Designing a minibinder against a DinB family protein

A phenylalanine on a loop stood out in this mostly helical site on a DinB family protein from Bacillaceae. All structures and binding outcomes here came from computation, not experiment.

Target sequence: MNLLLLHHLETVRSITLKVLSSVTEQESLVTPDGFSNNIFWNLGHIVYIQEKLVFELAGKKNQLPASYERLFTAETKPSQWKETPPTLIQLKEELMT

Starting binder: SKEIVKKAKDIYKRFKSKADELKKLLKKDGLDDDDMAEIWEILVHLWENTEELVDAVKMADDDTLKKLKDIVLDFNDAIQDVKN

Folding the sequences together gives this model.
Amino acid sequence: MNLLLLHHLETVRSITLKVLSSVTEQESLVTPDGFSNNIFWNLGHIVYIQEKLVFELAGKKNQLPASYERLFTAETKPSQWKETPPTLIQLKEELMT
Amino acid sequence: SKEIVKKAKDIYKRFKSKADELKKLLKKDGLDDDDMAEIWEILVHLWENTEELVDAVKMADDDTLKKLKDIVLDFNDAIQDVKN
């Protein structure tokens, strides 16, 4: 079961990385009218979910900085940030691990 | 046990619907800022639905896992269809 779920997760990750490849840092910070979050927050939220799921399925320890919980959990949004987020490159690298 | 399988099927329906929407958006010729924002919201939903599926699998006994295995394969089929 865990291997099937990890394979599924890899496929979702692969599509996420493909979409991310065309996104610039400037573009990632835009919040169009009618949307609550920007691409950058959405990616950070995805990275947070991935780390949790990889820990649960493969036993890898969560190594993300504690700031990710304050910046990217479901209860957060960019307009409320009180600290400097990571870079887009850092988020991309975390997704790739 | 029957509740876990029903929950997994409901998660699959939401996942499949969002995966189909994503496939359509990714095939559009020329994506604007609204299209990209929608794509990323869908990606978040796919990851959140995957998290819900993993949580359901964690709660399942061995008999329930046999039924969930087919549902997990359906999730993978739905997302593989997007990747092509």
């Amino acid at each position: 079961m865990n291997l099937l779920l990890l394979h599924h997760l890899e496929t979702v990750r692969s599509i996420t990385l493909k979409v991310l490849s065309s996104v610039t840092e400037q573009e990632s910070l835009v919040t169009p009218d009618g949307f609550s979050n920007n691409i950058f927050w959405n990616l950070g939220h995805i990275v947070y979910i991935q780390e949790k799921l990889v820990f649960e399925l493969a036993g890898k320890k969560n190594q993300l900085p504690a700031s990710y919980e304050r910046l990217f959990t479901a209860e957060t949004k960019p307009s409320q940030w009180k600290e400097t987020p990571p870079t887009l490159i850092q988020l991309k690298e975390e997704l790739m691990t | 046990s029957k509740e876990i399988v029903k929950k997994a099927k409901d998660i699959y329906k939401r996942f499949k619907s969002k995966a189909d929407e994503l496939k359509k958006l990714l095939k559009k010729d020329g994506l604007d800022d609204d299209d990209m924002a929608e794509i990323w919201e869908i990606l978040v939903h796919l990851w959140e639905n995957t998290e819900e599926l993993v949580d359901a699998v964690k709660m399942a006994d061995d008999d329930t896992l046999k039924k969930l295995k087919d549902i997990v394969l359906d999730f993978n089929d739905a997302i593989q269809d997007v990747k092509n």

The 84-residue binder, which served as the first running best, met the target mainly through helices 2 and 3. That loop phenylalanine, target F35, lay against binder A37, E38 and E41.

1. After A37L, W40L, V44Y and T50H, the modelled interface was plausibly far less stable. On helix 2, W40 had spanned target T16, V19, L20, I39, N42, L43 and I46, whereas leucine reached only L20, I39 and N42. That probably outweighed the added contacts of binder L37 and H50, though Y44 also lost target N42 and no swap was isolated.

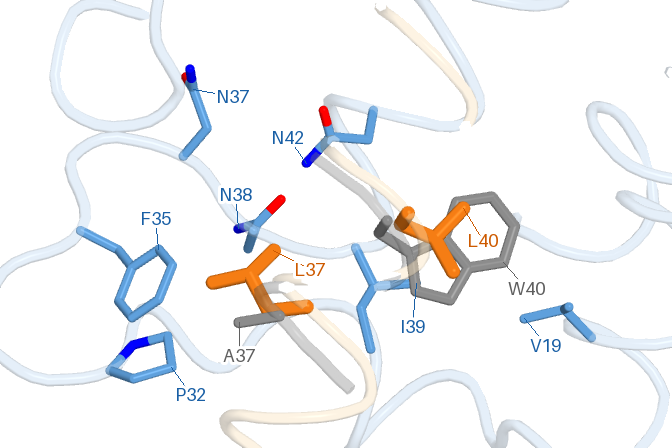
W40L and A37L near target V19, F35, I39 and N42, with old side chains gray, new ones orange and target residues blue. Dashes in these pictures mark polar contacts in a single prediction; the text goes by what most predictions agree on, which may be fewer bonds.

2. With F15E and K69Y, the binder was predicted to bind about as before. On helix 1, E15 added a hydrogen bond to target H8, while Y69 on helix 3 touched target M1 as well as L4. Contacts lost elsewhere may have offset these, and neither swap was kept.

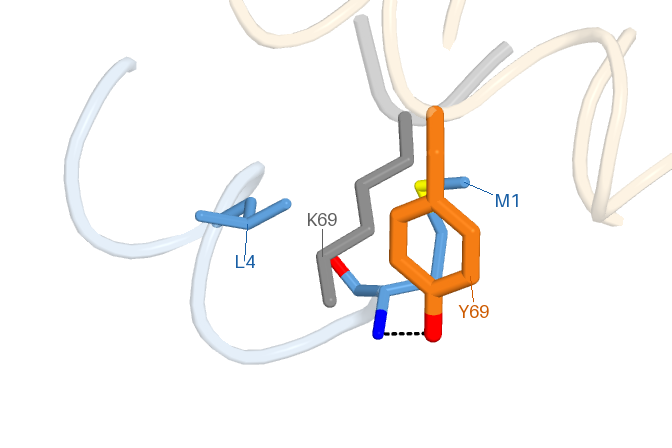
K69Y beside target M1 and L4.

3. For L68N and V72Y on helix 3, the predicted outcome was a loss of affinity. V72 had nestled against target M1, L4 and L5, but tyrosine retained only M1, suggesting a poor fit for the ring. Binder position 68 hardly met the target either way.

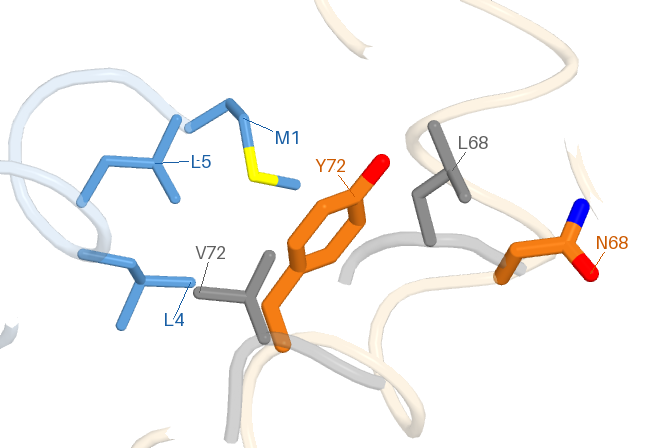
V72Y and L68N near target M1, L4 and L5.

4. The interface after M36L and E41D was predicted to be about as stable as before. Binder position 36 stayed peripheral, and the shorter D41 gave up target F35, apparently at little cost. The running best stood.

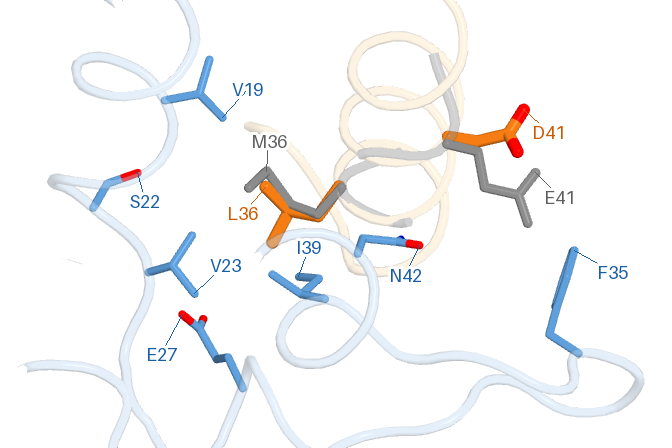
M36L and E41D near target V19, E27, F35, I39 and N42.

5. With D55Y and F75I, the binder was expected to bind much as before. Y55 replaced a like-charge encounter with target E56 by packing against it, while I75 largely let go of target H8. The effects may have cancelled, and both swaps were dropped.

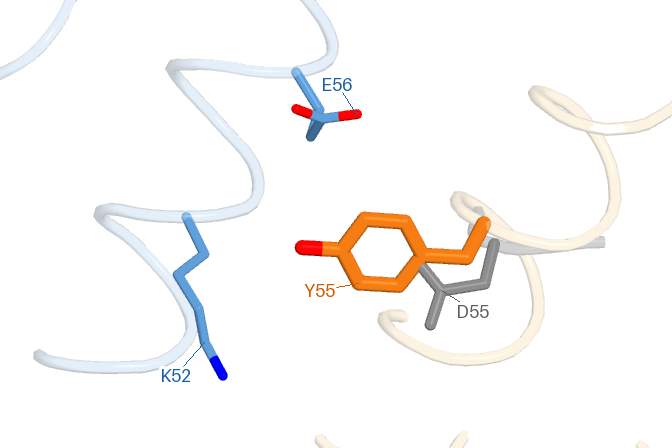
D55Y beside target K52 and E56.

6. A37I and K58R brought no real change in predicted affinity. Binder I37 extended from target P32 and F35 to N38 and I39, and R58 preserved the salt bridge to target E56. The extra packing evidently added little, so neither was retained.

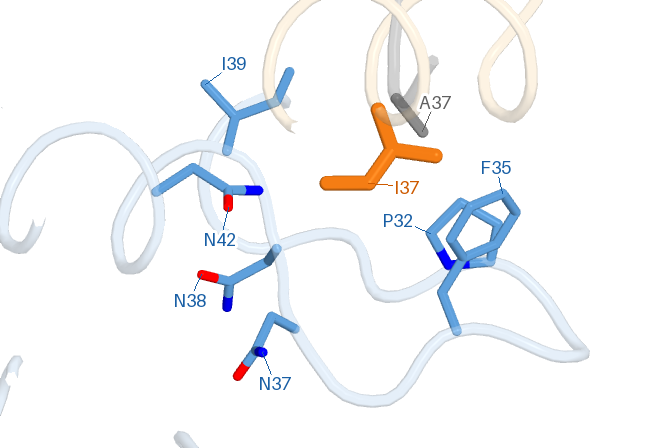
A37I near target P32, F35, N38 and I39.

7. After M36D, L46V, E51Y and K83R, the modelled interface was about as stable as before. Binder Y51 traded a salt bridge with target K52 for packing, V46 settled against target V12, R83 added target T11, and D36 remained marginal. The running best stayed, and the salt bridge looked replaceable.

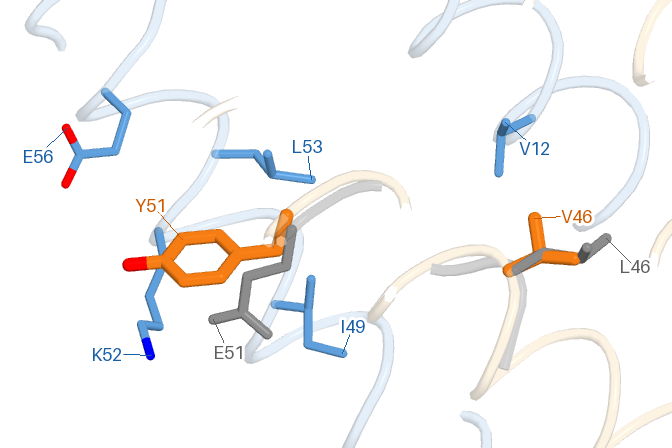
E51Y and L46V near target V12, K52 and L53.

8. With M36W, I39L, L43H and W47M, the binder was predicted to bind less avidly. Midway along helix 2, W47 had filled a largely hydrophobic patch and hydrogen-bonded to target T16. Methionine lost that bond along with target V12, R13 and L95. Binder H43 bonded to T16 instead, and W36 and L39 touched target V19, but this apparently did not compensate.

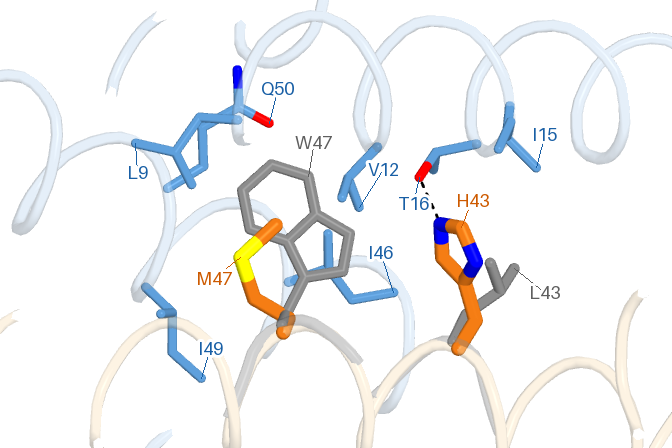
W47M and L43H near target L9, V12, T16 and I46.

9. For E41Q and V44S on helix 2, the predicted outcome was a gain of affinity. V44 had pressed against target N42, H45 and I46, while serine hydrogen-bonded to N42. Q41 removed a charge and only grazed target F35 and N42. A smaller residue may suit this partly polar spot, though the swaps were not separated. Both entered the running best.

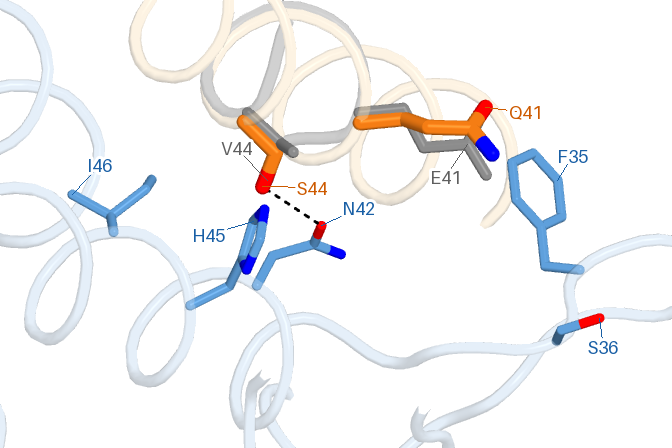
V44S and E41Q near target F35, N42, H45 and I46.

10. The interface after S44A and W47Y was plausibly as stable as before in the model. Binder A44 lost the bond to target N42, hinting that smallness mattered more than the hydroxyl. Y47 kept much of tryptophan's hydrophobic packing and hydrogen-bonded to target Q50 in place of T16. The running best was unchanged.

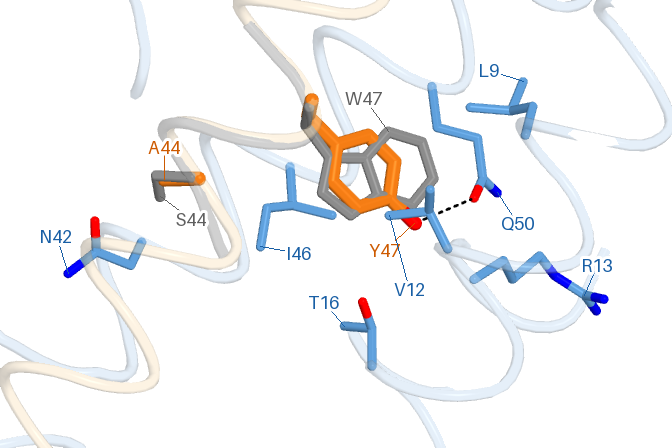
W47Y and S44A near target V12, T16, N42 and Q50.

11. With A37Q, W47Y, E51A and N76L, the binder was expected to bind more avidly. Q37 kept its packing on target P32 and F35 and added hydrogen bonds to the side chain of target N37 and the backbone of target N37 and I39. An amide suits such exposed loop groups. On helix 3, L76 exchanged a bond to target T11 for packing on H7 and H8. Y47 covered target L9, V12, I46 and I49, while A51 kept target L53 but lost K52. All four were carried forward, with the credit unresolved.

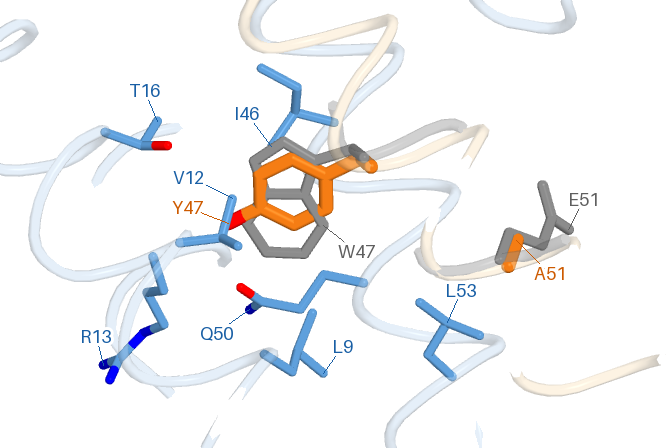
W47Y and E51A near target L9, V12, I46 and L53.

12. F15Y, W40F, S44V and L76N gave a predicted loss of affinity. Binder F40 no longer reached target T16, N42, L43 or I46, V44 lacked the bond to N42, and N76 only brushed target H7 and H8. Any of these could have outweighed the new hydrogen bond from Y15 to target H8.

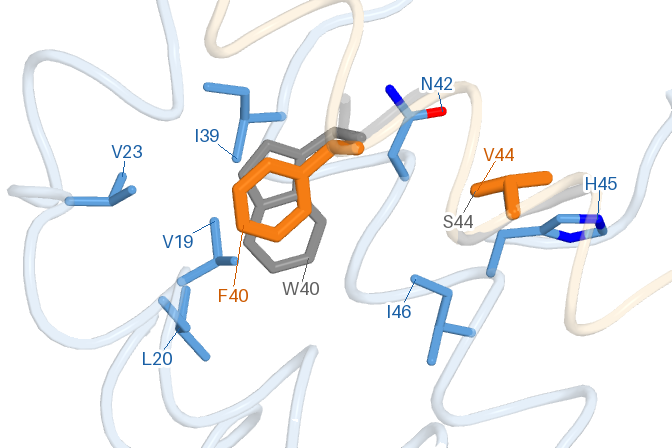
W40F and S44V near target V19, L20, N42 and I46.

13. After L43Y and Q80M, the modelled interface was far less stable. Binder Y43 kept target T16 and V19 and bonded to the backbone of I15, while M80 still touched target T11. Those contacts did not explain the drop. However, binder Q37 lost its bonds to target N37, so the larger ring may have shifted helix 2.

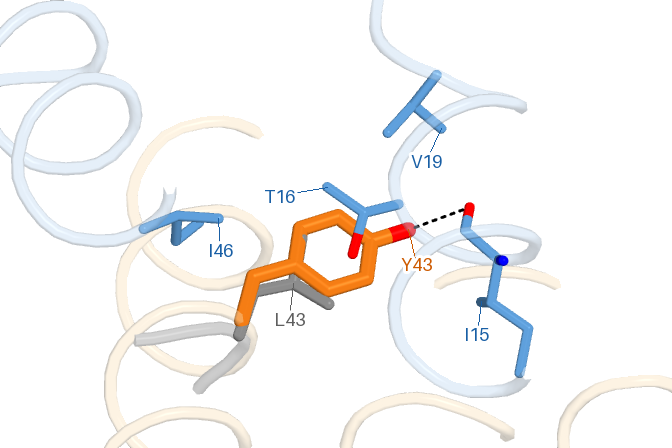
L43Y beside target I15, T16 and V19.

14. With I39W and L43S, the binder was predicted to bind far less avidly. Binder W39 spread over target I15, T16, K18 and V19, while S43 lost V19. Binder Q37 again parted from target N37, and binder D33 approached the like-charged target E27. Redistributing bulk here may have unseated the helix.

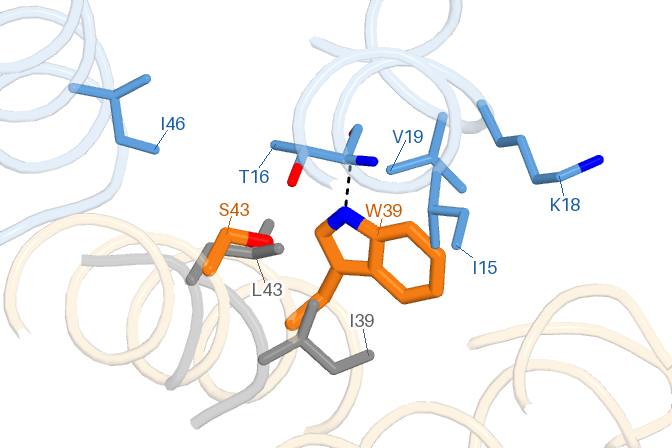
I39W and L43S near target I15, T16, K18 and V19.

15. For Y47I, K69R, V72Q and L76Y, the predicted outcome was a large loss of affinity. Binder I47 lost target V12, as methionine had, Q72 lost target M1, and Y76 lost target H8. R69 stayed marginal. Thinner packing along both helices was a likely cause.

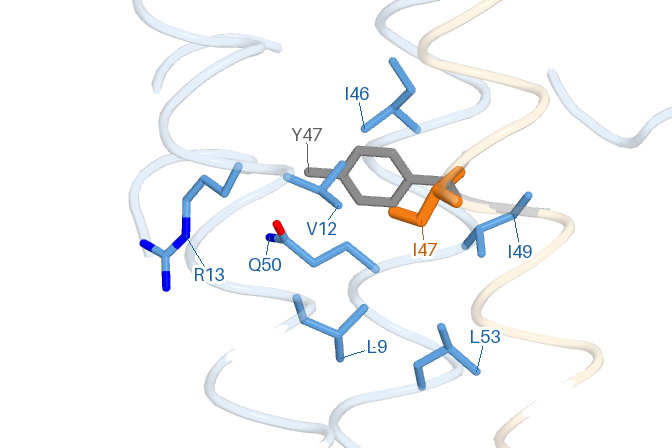
Y47I near target L9, V12, I46 and Q50.

16. The interface after L26M and L76M was predicted to be about as stable as before. On helix 1, M26 reached target I15 and V19, while M76 held target H7 and H8 and added L4. Binder V72 and L73 lost target L4, perhaps evening things out, and neither swap was kept.

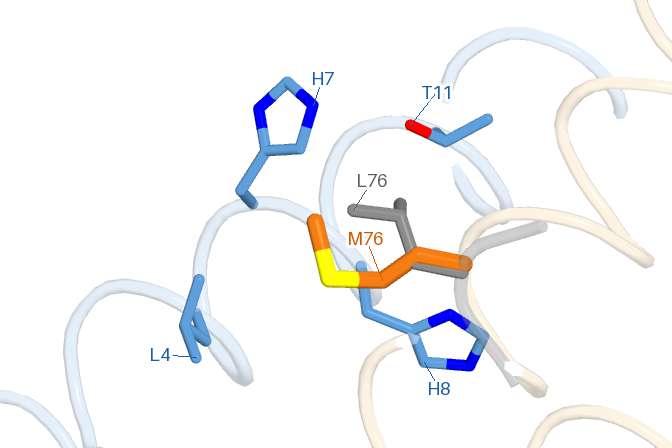
L76M beside target L4, H7 and H8.

The best design overall was candidate 11, carrying A37Q, E41Q, V44S, W47Y, E51A and N76L. Its interface was confidently modelled, and its predicted binding was far better than the starting binder's.

Final binder: SKEIVKKAKDIYKRFKSKADELKKLLKKDGLDDDDMQEIWQILSHLYENTAELVDAVKMADDDTLKKLKDIVLDFLDAIQDVKN

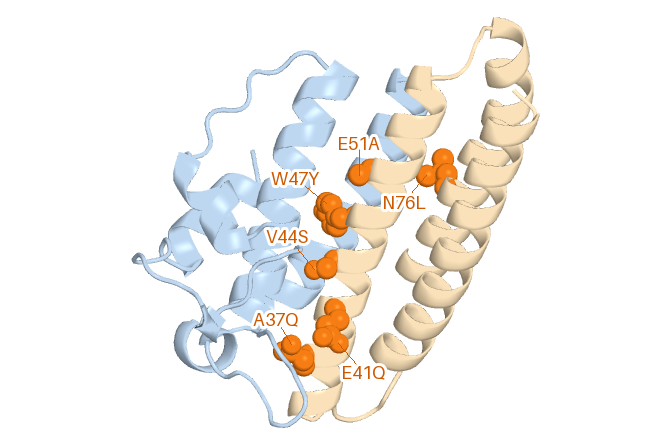
The final complex, with the target pale blue, the binder pale orange and side chains differing from the start as orange spheres.

The predictions favored a hydrophobic core along binder helix 2: tryptophan at 40 across target V19, L20 and I46, leucine at 43 over target T16 and V19, and tyrosine or tryptophan at 47 against target L9, V12 and I49. Around it, they favored a small residue at 44 and glutamine at 37 to engage the target loop. On helix 3, they favored valine at 72 against target M1, L4 and L5, and leucine or methionine at 76 against target H7 and H8. Binder positions 36, 51 and 55 appeared tolerant.

The predictions argued against shrinking binder W40, replacing L43 with polar or bulky residues, losing the aromatic ring at 47, and putting tyrosine or glutamine at 72. Since every candidate combined swaps, these position-by-position preferences remain inferences.